# Side-chain requirements of a nanobody against a PqqD family protein

A phenylalanine on one helix of the PqqD family protein from Thomasclavelia marked the site, lying between a strand available for backbone pairing and a run of charged helical residues. A 121-residue nanobody was varied against this surface. All complexes were modeled, and all binding outcomes were predicted from them rather than measured.

Target sequence: MKIKPGFIIRKLADNYVVVPVNNQNEFQGMIQLNQTGAFIWQQLEAGKNEDEILSLMLEKYEISLEKAKEDITLFIEKLRKDNLIDE

Starting nanobody: QVQLVESGGGLVQAGGSLRLSCAASGFTISGLNAHWYRQAPGKEREWVAAIDGVDGSTHYADSVKGRFTISRDNAKNTVYLQMNSLKPEDTAVYYCNVEVGPRNSPSLSYWGQGTQVTVSA

Folding the sequences together gives this model.
Amino acid sequence: MKIKPGFIIRKLADNYVVVPVNNQNEFQGMIQLNQTGAFIWQQLEAGKNEDEILSLMLEKYEISLEKAKEDITLFIEKLRKDNLIDE
Amino acid sequence: QVQLVESGGGLVQAGGSLRLSCAASGFTISGLNAHWYRQAPGKEREWVAAIDGVDGSTHYADSVKGRFTISRDNAKNTVYLQMNSLKPEDTAVYYCNVEVGPRNSPSLSYWGQGTQVTVSA
Repeated sequence: MKIKPGFIIRKLADNYVVVPVNNQNEFQGMIQLNQTGAFIWQQLEAGKNEDEILSLMLEKYEISLEKAKEDITLFIEKLRKDNLIDE
Repeated sequence: QVQLVESGGGLVQAGGSLRLSCAASGFTISGLNAHWYRQAPGKEREWVAAIDGVDGSTHYADSVKGRFTISRDNAKNTVYLQMNSLKPEDTAVYYCNVEVGPRNSPSLSYWGQGTQVTVSA
């Protein structure tokens, strides 16, 4: 699974902004991500699976395995529900 | 397709009123926190109003208290900003923002492209 093509992510102050590029998708407006949301987004852009993302999150952040699993699952399901992922 | 579309902006004389709409499609706003922000030329974007997704409580910046009212119609999937007693200082592009996800976890929010409000003296 991977983020759908046609987005650019940029860091803006303490947050990340995702914007559509011309004629790549029908999304209008802008997505704002917090630090951990942006981390997962960028791994999905690179084509990482949930297990790879889990390993990377546990290395980068001081969080429990259970919280990391829950965070990744819920965030990806939200992206999937909002039609932002290519399976 | 997820989107937020603001509308209802325009030119109005001081003392007048406008009602802004923020229509959501591709996701449901019920249960989500919603905000209005504005940005005047040469200034940073500033927060204007919020409505809580769970209890419906409303909050306002001091500069707009008593004049602006944020509301939501879940059946129409739309957030509103009623602006009364408008002043030239209210001139700005107004943006709708909807938060999706818990604050202490990976989260995202959606922003619209904005609607221009111009208040003439």

Numbering ran sequentially along each chain, without an antibody scheme. Initially, binder Ser107, Ser109 and Trp111 paired through their backbones with target Asn34, Gln32 and Met30, while CDR3 residues Pro106 and Leu108 rested against the target's phenylalanine, Phe75. Each design was made from, and compared with, the best so far, termed the working design.

## p.Leu108Val and p.Tyr110His

In predicted binding, this pair was a large step backward. Binder Leu108 had contacted target Ile31 and Phe75, while Tyr110 lay against target Phe27 and Ile31 and hydrogen-bonded to Asp82. The smaller replacements may have covered this patch poorly, but no reliable pose emerged.

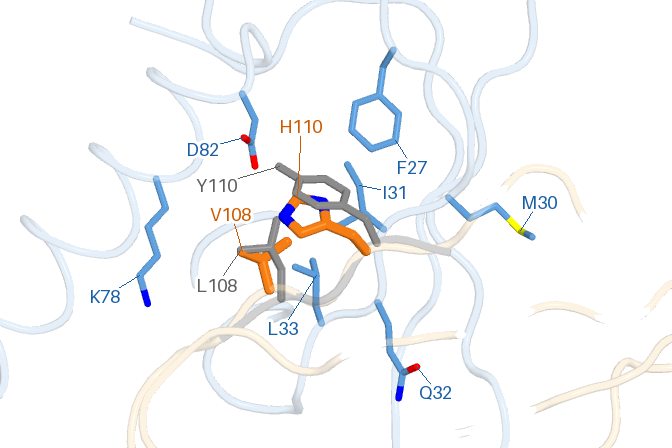
The p.Leu108Val and p.Tyr110His sites, with old side chains gray, new ones orange, and target residues, including Phe27, Ile31 and Asp82, blue. Here and below, any dashes link polar atoms that lie close in one sampled model; some don't hold up in repeat predictions, and the text doesn't count them.

## p.Arg103Gln and p.Tyr110Phe

Scored against the target, this variant showed a large loss in computed affinity. Binder Arg103 had only grazed target Asn34, whereas phenylalanine at 110 lacked the hydroxyl that had bonded to target Asp82. That loss was a plausible cause, although the complex could not be modeled confidently.

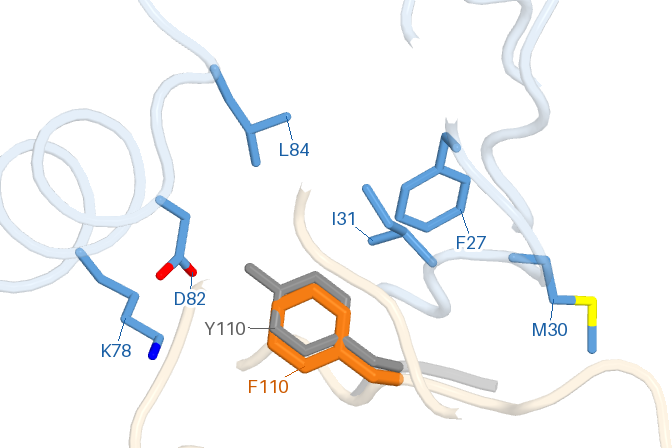
Mutation p.Tyr110Phe near target Phe27, Ile31 and Asp82.

## p.Ser107Asp and p.Tyr110Phe

With these mutations, the nanobody was predicted to rank below the working design. The tyrosine hydroxyl was again removed, along with the serine that hydrogen-bonded to target Asn34. The pose was uncertain, and the two effects could not be separated.

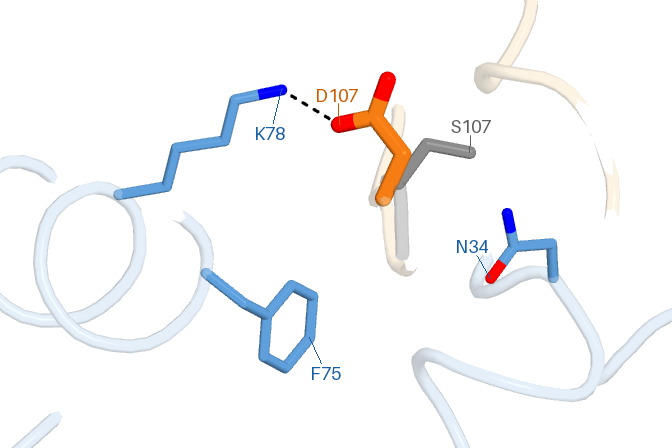
Mutation p.Ser107Asp with target Asn34, Phe75 and Lys78.

## p.Ser107Leu and p.Tyr110Val

When modeled, this combination appeared to impair binding severely. No dependable pose was obtained, but valine could presumably replace neither the tyrosine's aromatic surface nor its bond to target Asp82, and leucine offered target Asn34 no polar side chain.

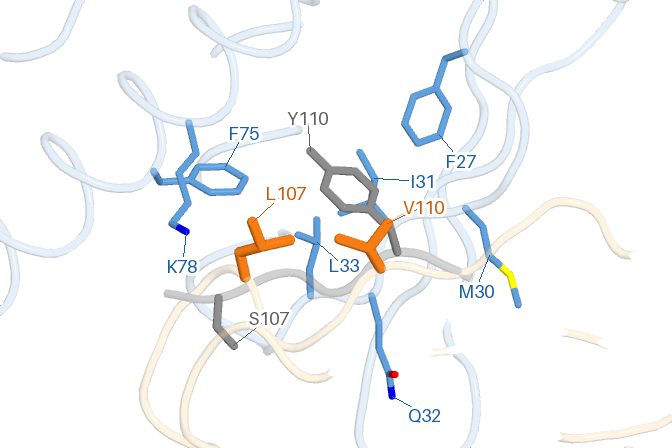
Mutations p.Ser107Leu and p.Tyr110Val with target Phe27, Ile31 and Phe75.

## p.Ser107Arg and p.Ser109Ala

On this prediction, these mutations would make binding stronger, and both entered the working design. Binder Arg107 kept the backbone bonds to target Asn34 and exchanged the serine's side-chain bond for packing. Ala109 stayed paired with target Gln32, and Leu108 gained contact with target Leu33. The loop may have fitted the strand more closely, though neither mutation could be credited alone.

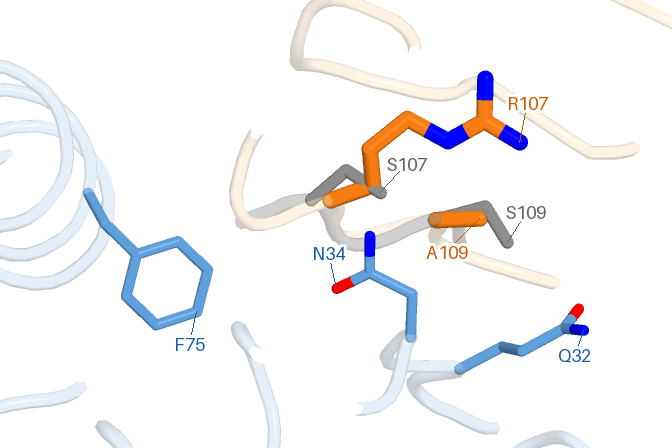
Mutations p.Ser107Arg and p.Ser109Ala with target Gln32, Asn34 and Phe75.

## p.Arg107Leu and p.Leu108Met

Computed scoring placed this pair below the working design. Binder Met108 reached additionally to target Lys78 and Leu79. Leu107 lost one bond to target Asn34 and settled against target Thr36, Gly37, Asp71 and Phe75, taking over much of binder Pro106's surface. The new packing perhaps came at the cost of a shifted loop.

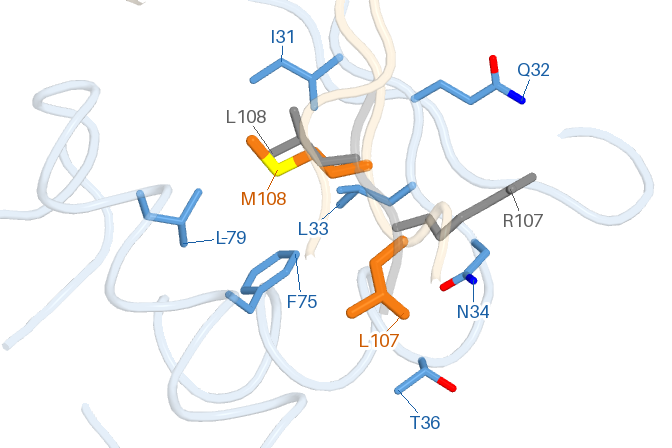
Mutations p.Arg107Leu and p.Leu108Met with target Asn34, Thr36, Phe75 and Leu79.

## p.Pro106Ile and p.Leu108Arg

For modeled binding, this design was a major setback. Binder Pro106 had nestled among target Thr36, Ile40, Asp71 and Phe75, and Leu108 among target Ile31, Leu33 and Phe75. A charge in the latter, nonpolar site was probably costly, but no trustworthy pose confirmed this.

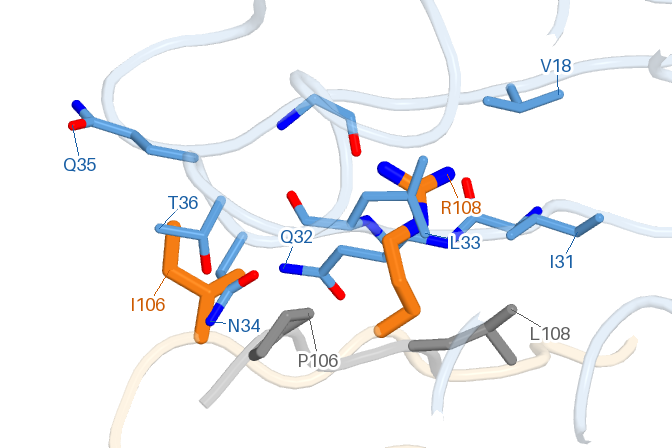
Mutations p.Pro106Ile and p.Leu108Arg overlaid on the earlier pose, near target Ile31, Leu33 and Thr36.

## p.Ala109Pro

This single mutation brought a large loss in predicted affinity. Binder Ala109 had paired with the backbone of target Gln32. Proline lacks an amide hydrogen and restricts the chain, so it likely disrupted strand pairing, although the variant's pose remained unresolved.

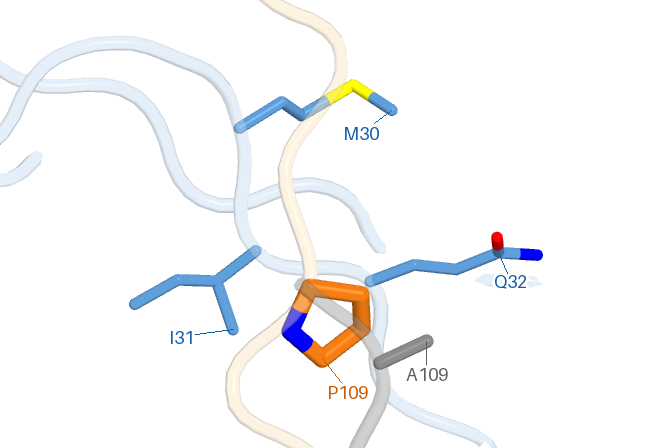
Mutation p.Ala109Pro overlaid on the earlier pose, beside target Met30, Ile31 and Gln32.

## p.Arg107Ser and p.Ala109Gly

Carrying this pair, the binder was expected to rank far below the working design. Backbone pairing with target Asn34 and Gln32 persisted, and Ser107 recovered its original hydrogen bond, so the contacts did not explain the size of the drop. Glycine's flexibility may have contributed.

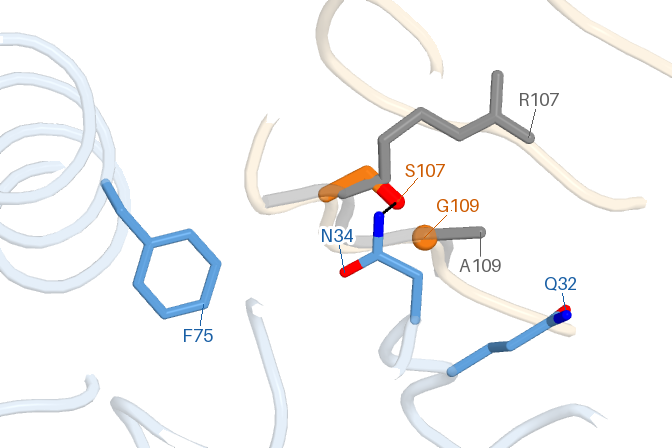
Mutations p.Arg107Ser and p.Ala109Gly with target Gln32, Asn34 and Phe75.

## p.Leu32Thr and p.Ser105Arg

In the model, these mutations appeared to impair binding. Binder Ser105 had hydrogen-bonded to target Lys67 and Asp71. Arginine formed salt bridges with target Glu70 and Asp71 but approached the positive Lys67, which may have offset their benefit. In CDR1, Thr32 lost the leucine's marginal contact with target Lys78.

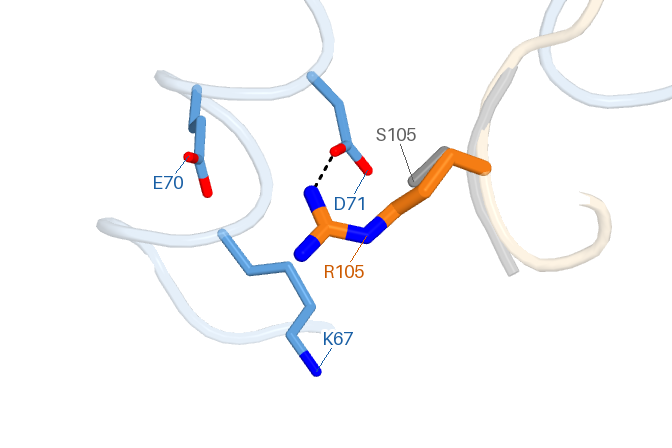
Mutation p.Ser105Arg with target Lys67, Glu70 and Asp71.

## p.Ser105Glu and p.Pro106His

According to the prediction, this pair would make binding much weaker. Glutamate introduced a negative charge where serine had bonded to target Asp71, and histidine put a bulky polar ring where proline had met target Phe75. Without a credible pose, repulsion and crowding remained conjectures.

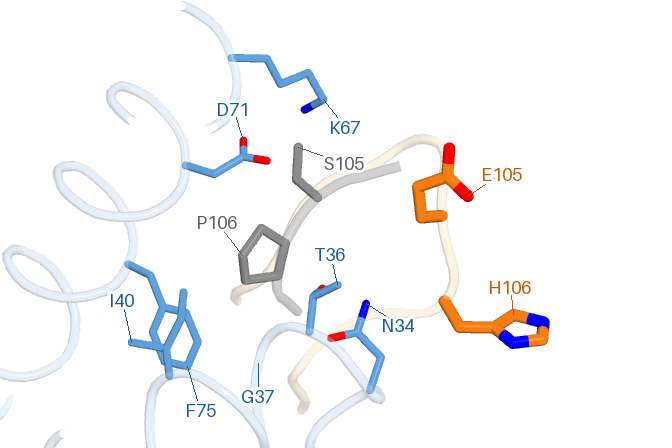
Mutations p.Ser105Glu and p.Pro106His overlaid on the earlier pose, near target Thr36, Lys67, Asp71 and Phe75.

## p.Pro106Val

Scoring of the modeled complex placed this mutation above the working design, and it was carried forward. Valine retained target Thr36 and Phe75 and exchanged Ile40 and Asp71 for Gly37, while binder Asn104 gained contact with target Asp71. A compact nonpolar side chain without proline's backbone constraint probably suited this position.

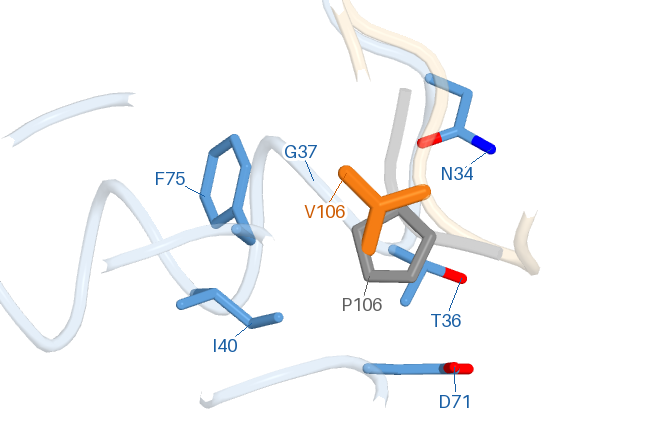
Mutation p.Pro106Val with target Thr36, Gly37, Ile40 and Phe75.

## p.Asn97Ser and p.Arg107Gln

In predicted binding, this pair was neither a gain nor a loss, and it was not retained. Binder Gln107 reproduced arginine's contacts with target Asn34, suggesting that the positive charge was dispensable. Ser97 gave up only a faint contact with target Gln32, and Val106 traded target Gly37 for Asp71.

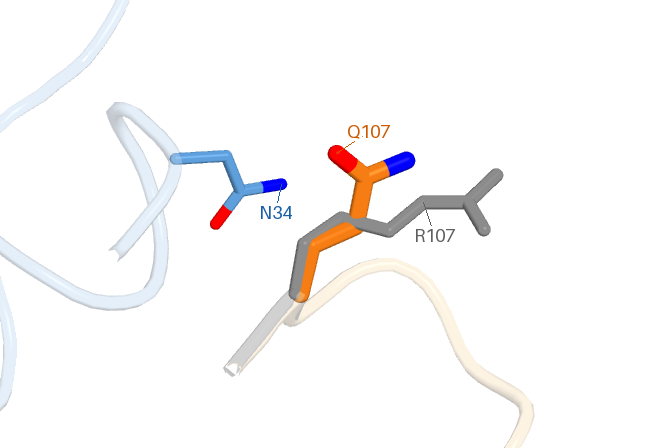
Mutation p.Arg107Gln beside target Asn34.

## p.Val100Pro and p.Pro102Ala

Assessed against the target, this variant suffered a large loss in computed affinity. Binder Val100 and Pro102 had leaned on target Lys78 and Leu74, respectively, and neither replacement held a stable contact. Asn104 also left target Asp71. This stretch of CDR3 seemed to have loosened from the helix.

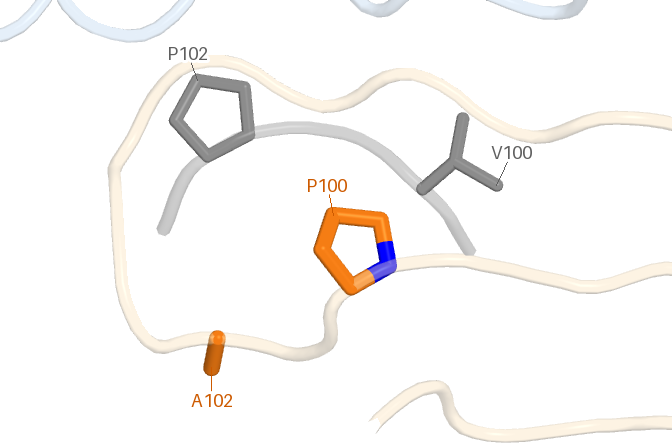
Mutations p.Val100Pro and p.Pro102Ala, with the old binder overlaid on the new pose and no target residue near enough to draw.

## p.Phe27Gln and p.Arg103Asn

With these mutations, the nanobody was predicted to rank far above the working design, and both were adopted. In CDR1, binder Phe27 had merely brushed target Lys78 and Asp82, whereas Gln27 hydrogen-bonded to that lysine. Binder Arg103 had lacked a steady partner, whereas Asn103 bonded to target Asp71 and lay against Leu74. Neutral amides apparently suited the charged helix, although their separate contributions were unknown. Among other shifts, binder Pro102 gained contact with target Phe75, and Ser105 a bond to target Lys67.

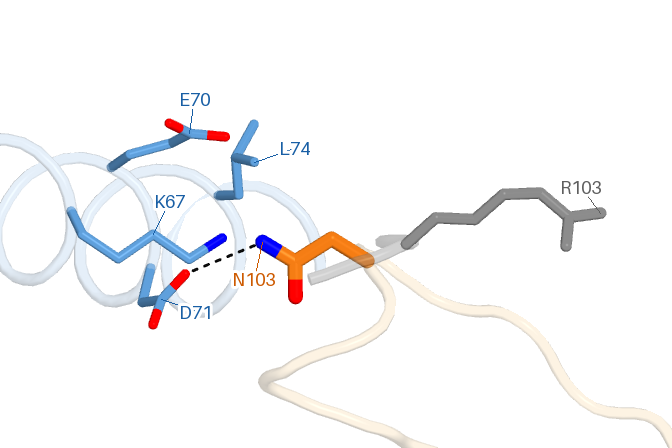
Mutation p.Arg103Asn with target Lys67, Glu70, Asp71 and Leu74.

## p.Arg107Met and p.Ala109Asn

As modeled, this pair appeared to impair binding greatly. Binder Met107 still touched target Asn34 but lost the bond between their backbones, and framework Gln3 lost its packing against target Gln28. Asn109 remained paired with target Gln32, and Leu108 gained target Phe75. Frayed strand pairing was a possible, if partial, explanation.

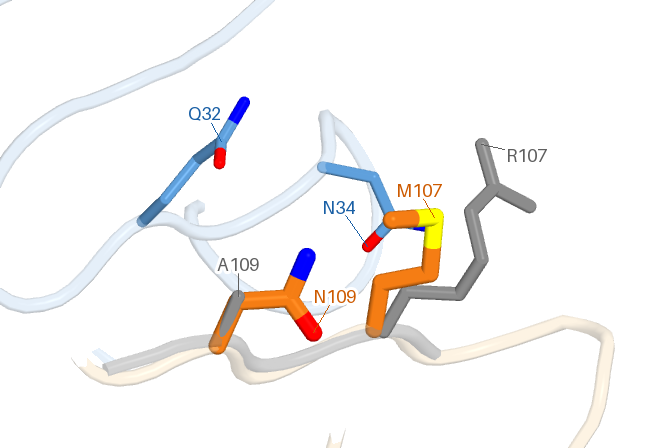
Mutations p.Arg107Met and p.Ala109Asn with target Gln32 and Asn34.

## The resulting design and the target's preferences

The best design combined p.Phe27Gln, p.Arg103Asn, p.Pro106Val, p.Ser107Arg and p.Ser109Ala. Its interface was modeled confidently, and its predicted binding was far better than that of the starting nanobody.

Final sequence: QVQLVESGGGLVQAGGSLRLSCAASGQTISGLNAHWYRQAPGKEREWVAAIDGVDGSTHYADSVKGRFTISRDNAKNTVYLQMNSLKPEDTAVYYCNVEVGPNNSVRLAYWGQGTQVTVSA

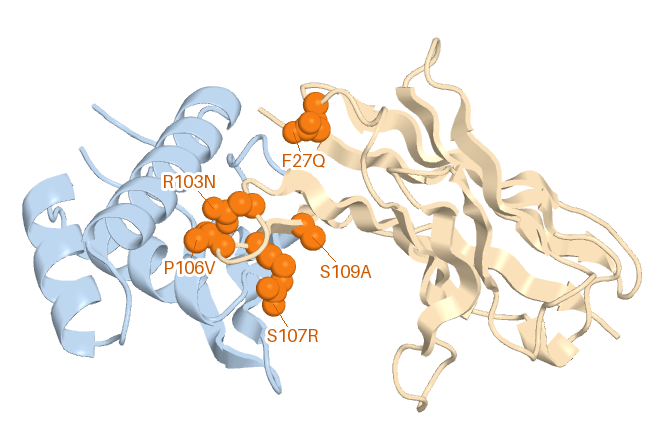
The whole final complex, with the target pale blue, the binder pale orange, and side chains differing from the start as orange spheres.

The predictions favored a binder whose backbone at 107, 109 and 111 paired with target Asn34, Gln32 and Met30, with arginine or perhaps glutamine at 107 and alanine at 109. Between and beside these anchors, they favored valine at 106 against target Phe75, leucine at 108 against target Ile31 and Leu33, and tyrosine at 110 bonded to target Asp82. Along the helix, they favored nonpolar Val100 and Pro102 together with neutral hydrogen-bonding residues at binder positions 27, 103 and 105.

Proline at binder position 109 was the clearest thing to avoid. Designs also fared worse with glycine or asparagine there, charges at 105 or 108, leucine at 107, or any tested replacement of Tyr110, although each of these was seen only alongside a second mutation.